The binder covers a surface of a putative cysteine synthase from Sinorhizobium fredii where helices meet loops. One helix presents aliphatic side chains and a glutamine, with a proline- and glycine-rich loop on one side and a helix bearing acidic residues on the other.

The target sequence: MLHTTVTQLIGQTPVMSIDVPGRNATLVLKIEKNNPGGSMKDRMARSMVIAALQDGRLPPGGTIVESSSGNTGTGLALAALEFGLRFIAVVDHHAAPDKIRMMRALGAEIRYVEGDFREDEVAVVERQRLAAQLGAQLPGALFMNQSDNPANPEGYTGLVDELVAQLPDGIDAFVGCVGTGGSMTGISQRLKRNNPAVRTIAVEPAGSIVFGKPGHPYYQSGTGTPAGDEVGKVLDYGCIDEGVQVTDTQAFETARYIARRKGLLVGGSTGGAIYKALEFIGAGKLTGTVVTTVADGGEKYLGTIFDEEWMAKRRLLDPAIAAQLDGWLFGKARAA

The starting design, a helical minibinder of 116 residues: SPEELFRQAYKYLLMGRFEEALKRLEEVVKENPDHPRALYNIAIVHFWQGNTEKSIETFERAIEVDPSNVLYWAWLAFLLYRTGRPEEARKVLEEGLQRFPESERLKELLERLKKE

The predicted pose of the binder on its target:
């Protein structure tokens, strides 16, 4: 199909399988890094902007505001270009310079929160406060507010329709990362509407507070809810059968493993989801078709996850992870 | 009912399934060719599909049917400007401001045109 706009390239992403025949399972990767903004967040960014334009909250030529220096910011920058809007990205001084440059290249206006923050301090509350203030005070502006915007999870229903068409023999489980809860909620609700028996497993970083565990720092980006922040209001716990944690080491070593064994550069949150999916398959807890998403690409993490010195300095290297993954992928299931 | 059709269209819009959204909206127009809400949403979907001339024509029709909705004027002016027709956009905004002299939305658009 010949498309005429960038946002028309969002979705229709391919799937890739990894057979685990000794475990009676197939792990299916939905390749969301292939979206034009490089992540699955393009779907929700388009959805949130469309909803606001359709119902008149956002005028033509208006301004969208959001607290993000990551994948949501990139998706909103693309949507703003497409729909003729201004985009103000509210960031703090901990934002990676290349992420800022990317948003600027797509026409975003950058606003930094003011104040003295320590290097290890994340100014999430201050970014959200400023984004809400700009949305309320600037004429024709609207704070998208992804964590409390029902158009966020609704933007992922098309992903499920694609999966159902791509996997006609059915889907037995979905293992997904949880950040705001938008994709986990939108995907899980739609999957369960199609098949109530589908298993849905939410993966958060160890140190994330989504499922009530104690908070502590973690390096996984674009996923989890850190201590001091609120769990996204869009998260529907009712559509999640199980919440589990994955360590940075487990996530990042898995991303490195998949790159070396499959030639697929995935982000850290994807590494975490793959690790937990394979752990459940290896333990005999999941069989059949197990789906996860490649939420973004490893190209964004060449200076971190895929940098030996960066990993070693943070004590994140563990060769035992590769051995575990080999055992799950190539070992035989134990006799029941 | 038109409410059910709009709800269905809205769900399709959020998924980027614009052809399915249009089908629901066109069913409304089949029964009432001058339905202003349906015309508005059809025009918006044509804009999002890159069918700019069709979008402009449909907003013009929506204004003929219901000149009291400031959003139709704002959209038409925006689309005219975006497609290289700034003098037509200015005329639309000036006429709109005669009807809606307190519209901040129209004032903002007119101000942007003056800066070009």

Every structure and every verdict on binding here is computed, and none is measured. Each mutant is made from the best design so far, called the parent sequence.

The first mutant changes I to L at position 44, in helix 3, and L to V at position 71, in helix 5. I44 has no lasting contact with the target, and L71 only grazes target G56. With these mutations, the binder may well bind more avidly, the prediction suggests, and both are kept. L44 now brushes target L53 and Q54, while V71 still grazes target G56. Leucine's more distant branch point may suit the gap between the helices, though either mutation could be responsible.

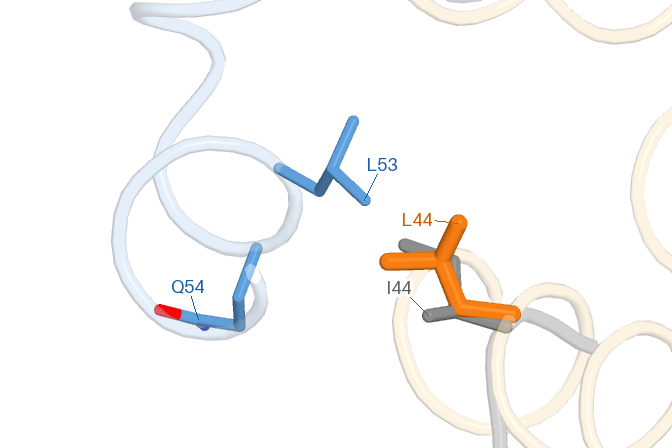
I to L at position 44, with the old side chain in gray, the new one in orange, and target L53 and Q54 in blue. In every panel, a dashed line is a polar contact in that particular model; the text follows the consensus of the predictions, so the two can differ.

Next come R to Y at position 37, in helix 3, and V back to L at position 71. R37 holds no target residue, and V71 lightly touches target G56. In silico, affinity improves slightly, making this the parent sequence. Y37 hydrogen-bonds to target Q54, and L71 skims target G56, P59 and P60. Elsewhere, binder F47 settles against target F83 and binder F78 against target G84, so the small gain has several possible sources.

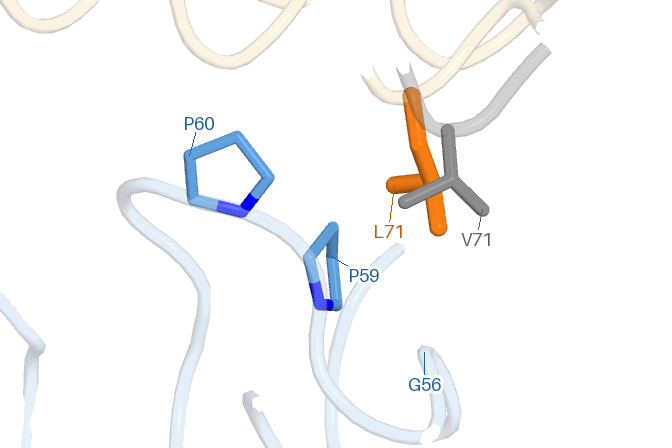
V to L at position 71, shown with target G56, P59 and P60.

R to K at position 7, in helix 1, is paired with Y back to R at position 37. R7 makes no persistent contact, whereas Y37 has its hydrogen bond to target Q54. Following these mutations, the binder is predicted to bind slightly more strongly, and both carry forward. Neither K7 nor R37 engages the target. The contacts do not explain the gain, but the tyrosine's hydrogen bond appears dispensable.

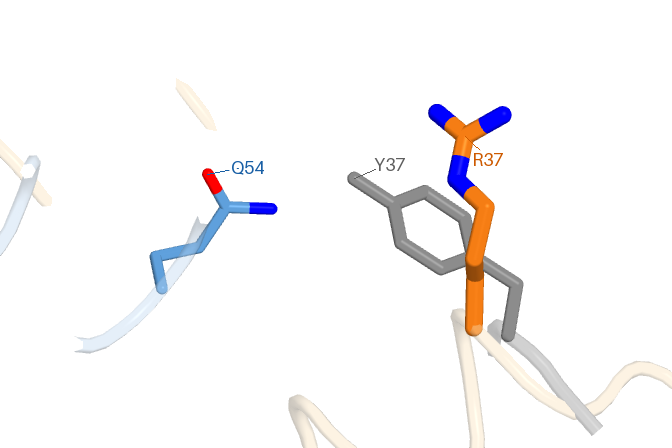
Y to R at position 37, shown with target Q54.

Another mutant combines K to R at position 7 with R to Q at position 112, in helix 7. K7 has no regular partner, and R112 hydrogen-bonds to the backbone of target G61. This binder is expected to bind a little less avidly, so the parent sequence stands. Neither new residue holds the target, although binder K11 gains a salt bridge to target E154. Glutamine may be too short to reach the loop backbone as arginine does.

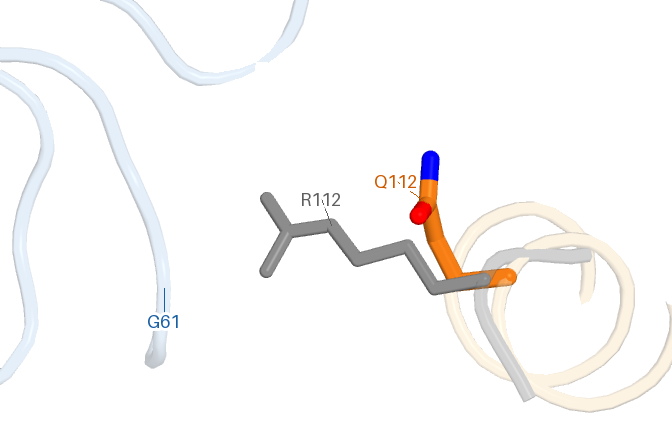
R to Q at position 112, shown with target G61.

The same K to R at the noncontacting position 7 now accompanies F to Y at position 78, in helix 5. F78 lies against target P60, G61 and G84. Computed affinity declines slightly, and the mutant is set aside. Y78 still covers target P60 and G61 and hydrogen-bonds to the backbone of target G84, but binder F47 loses target F83. The new bond may not repay that lost packing and the cost of stripping water from a hydroxyl.

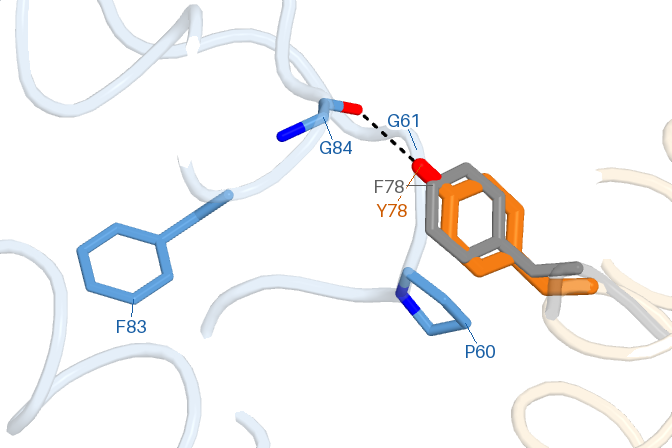
F to Y at position 78, shown with target P60, G61, F83 and G84.

K to R at position 7 is then coupled with L to Y at position 14, also in helix 1. Of the old residues only L14 meets the target, at I50, A51 and E154. The modelled binder binds about as strongly as before, leaving the parent sequence unchanged. Y14 retains target I50 and A51 and trades target E154 for a hydrogen bond to target Q54. Other contacts appear, including binder E19 against target M1, but gains and losses seem to balance.

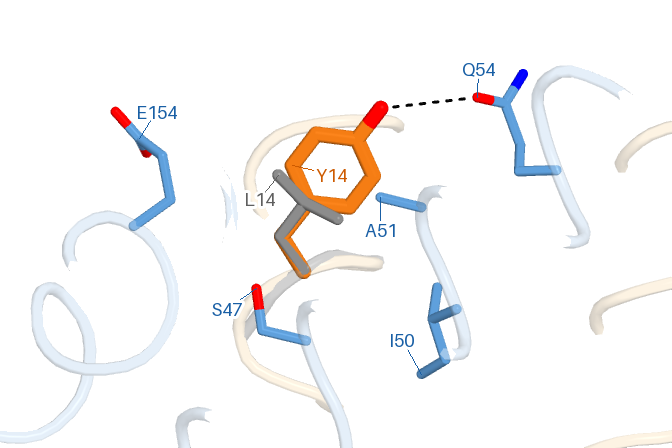
L to Y at position 14, shown with target S47, I50, A51, Q54 and E154.

Staying in helix 1, the next mutant takes K to R at position 7 and K to A at position 11. K7 is free of the target, while K11 sits near the similarly charged target R193. With this pair, the binder may well bind more avidly according to the model, and both are adopted. Neither R7 nor A11 makes a stable contact. Relief of charge repulsion is the likeliest reason, since the earlier mutants restoring R7 show no gain, but the alanine is never tested alone.

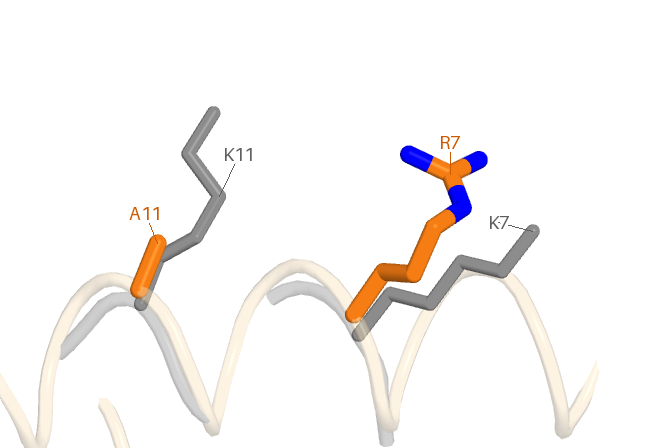
K to A at position 11 and K to R at position 7, with no target residue near enough to be drawn.

A back to K at position 11 comes with A to G at position 74, in helix 5. A11 has no target partner, and A74 rests on target P60. Predicted affinity falls below that of the parent sequence, and both mutations are dropped. G74 scarcely reaches the proline, K11 finds no lasting contact, and binder Y40 and L44 lose their contacts with target Q54. Glycine removes a packing methyl group and tends to loosen helices, though the restored positive charge may share the blame.

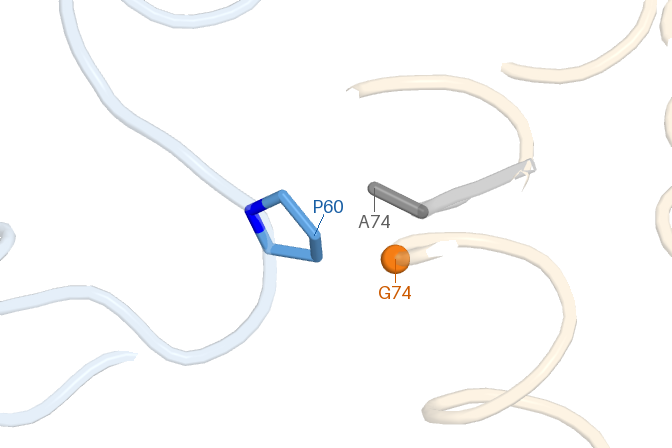
A to G at position 74, shown with target P60.

Three mutations then arrive together: E to D at position 19 in helix 2, W to Y at position 48 in helix 3, and F to W at position 78. E19 grazes target M1, W48 lies on target I50 and F83, and F78 covers target P60, G61 and G84. Following these changes, the binder is predicted to bind more strongly and becomes the parent sequence. D19 has no steady partner, Y48 keeps the old packing while also touching and hydrogen-bonding to target Q54, and W78 covers the same loop residues. Binder L13 also reaches target Q54, while binder Y40, L71 and R105 each lose a contact. A broader ring over the loops or a smaller one against the helix could be the better fit, but their effects cannot be separated.

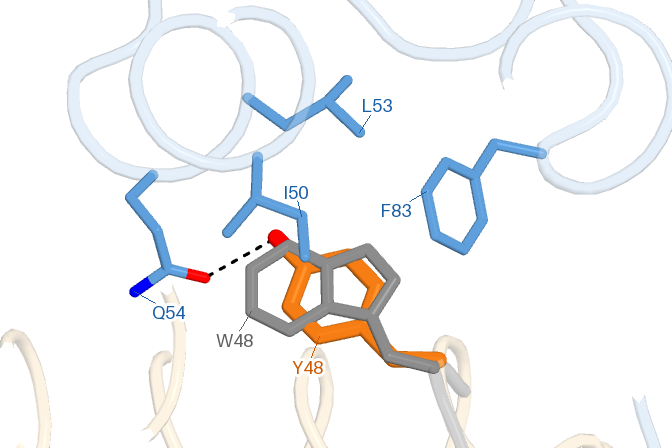
W to Y at position 48, shown with target I50, L53, Q54 and F83.

T to D at position 52 alters a helix 4 residue with no sustained target contact. The binder is expected to bind much as before, and the mutation is not kept. D52 also stays clear of the target, which probably explains the indifference. Binder R105 exchanges its hydrogen bond to the backbone of target G56 for packing against target P59.

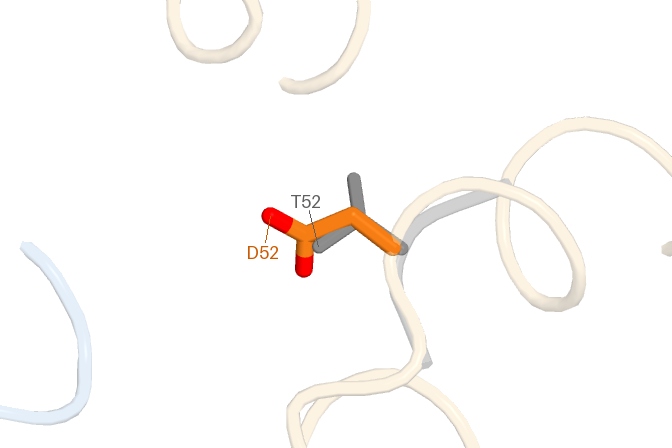
T to D at position 52, with no target residue close enough to show.

F to M at position 6 replaces a helix 1 ring that likewise lies outside the interface. In silico, affinity is on par with the parent sequence, which stays in place. M6 does not engage the target either, and the shifts in contacts at binder Y40, Y48 and R105 apparently amount to little.

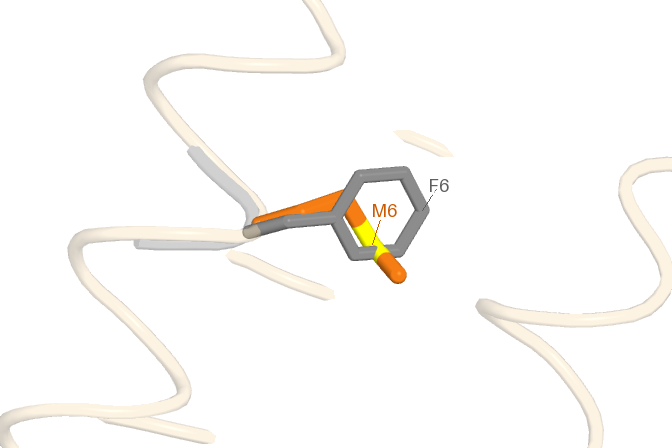
F to M at position 6, with no target residue within drawing range.

M to R at position 15, in helix 1, is tried with A to L at position 74. M15 makes a backbone hydrogen bond to target R46 and leans on target G158, while A74 touches target P60. Modelled binding is about as strong as before, so neither is retained. L74 still meets the proline. R15 preserves the methionine's contacts and adds a hydrogen bond to target T157 and a salt bridge to target D161, but it approaches the positive target R190. Meanwhile binder R17 loses its own bridge to target D161, and binder Y40 its bond to the backbone of target L53. One arginine seems largely to take over the other's job.

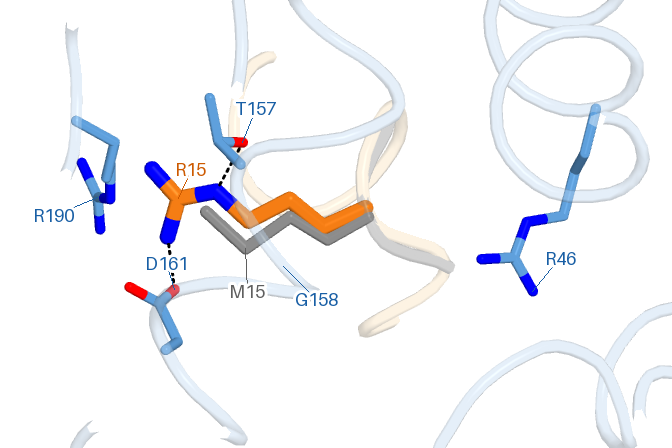
M to R at position 15, shown with target R46, T157, G158, D161 and R190.

Y to R at position 10, in helix 1, is combined with N to L at position 41, in helix 3. Y10 lies across target A51 and Q54, and N41 hydrogen-bonds to that same glutamine. The prediction is for less avid binding, and the parent sequence remains. Both new residues touch target Q54, but the hydrogen bond and the contact with target A51 are gone. Binder L13 also loses target Q54, and binder L14 loses target S47 and I50. Despite some new packing elsewhere, helix 1 appears less well seated, and leucine cannot satisfy the glutamine's amide.

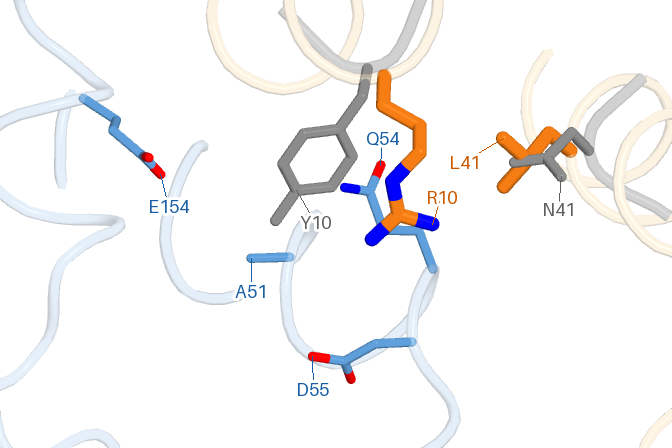
Y to R at position 10 and N to L at position 41, shown with target A51, Q54, D55 and E154.

L to M at position 13, in helix 1, goes with Y to F at position 48. L13 touches target Q54, and Y48 contacts target I50, Q54 and F83, hydrogen-bonding to the glutamine. Computed affinity improves over the parent sequence, and both are kept. M13 only brushes target I50 and Q54, while F48 nestles among target I50, L53 and F83. Binder Y40 regains its bond to the backbone of target Q54, and binder R105 its packing against target P59. This hydrophobic patch plausibly prefers a ring without a hydroxyl, though the methionine may contribute.

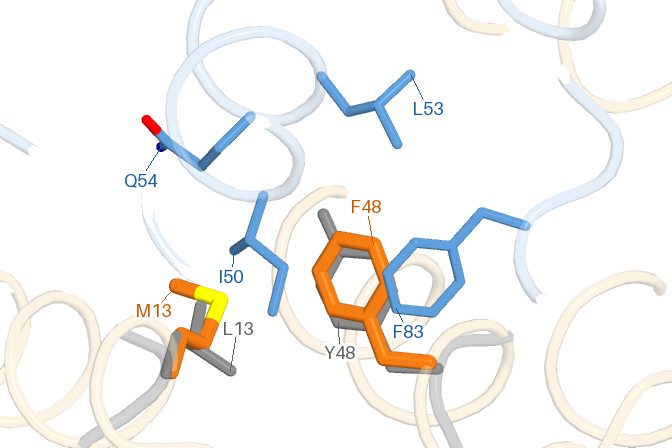
Y to F at position 48 and L to M at position 13, shown with target I50, L53, Q54 and F83.

That mutant is the best design of the run, with a confidently modelled interface and far better predicted binding than the start. It differs from the start by carrying A11, M13, D19, L44, F48 and W78.

Its sequence: SPEELFRQAYAYMLMGRFDEALKRLEEVVKENPDHPRALYNIALVHFFQGNTEKSIETFERAIEVDPSNVLYWAWLAWLLYRTGRPEEARKVLEEGLQRFPESERLKELLERLKKE

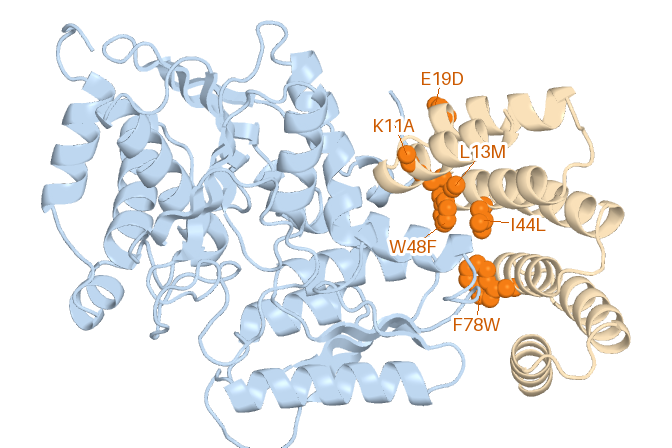
The whole final complex, with the target in pale blue, the binder in pale orange, and side chains that differ from the start as orange spheres.

The predictions favor a binder that covers the target's exposed helix with largely nonpolar side chains. Binder Y10, L14 and F18 lie over target I50 and A51, while the phenylalanines at binder positions 47 and 48 extend that cover to target L53 and F83. Target Q54 is best served by a polar partner at binder N41, a bond to its backbone from binder Y40, and packing from binder Y10 and L44. Over the loop around target P60, the favored binder residues are the broad rings of W75 and W78, with at least a methyl group at position 74 and arginine retained at position 112. At the acidic edge, binder M15 rests on target T157 and G158 and makes a backbone bond to target R46, while binder R17 pairs with target D161.

The predictions argue against lysine at binder position 11 near target R193, glycine at position 74, and arginine at position 10 together with leucine at position 41, although each lesson comes from combined mutations. They also give little reason to chase extra hydrogen bonds, since tyrosines at binder positions 14, 37, 48 and 78 each make one, and the design with the best predicted binding has none of them.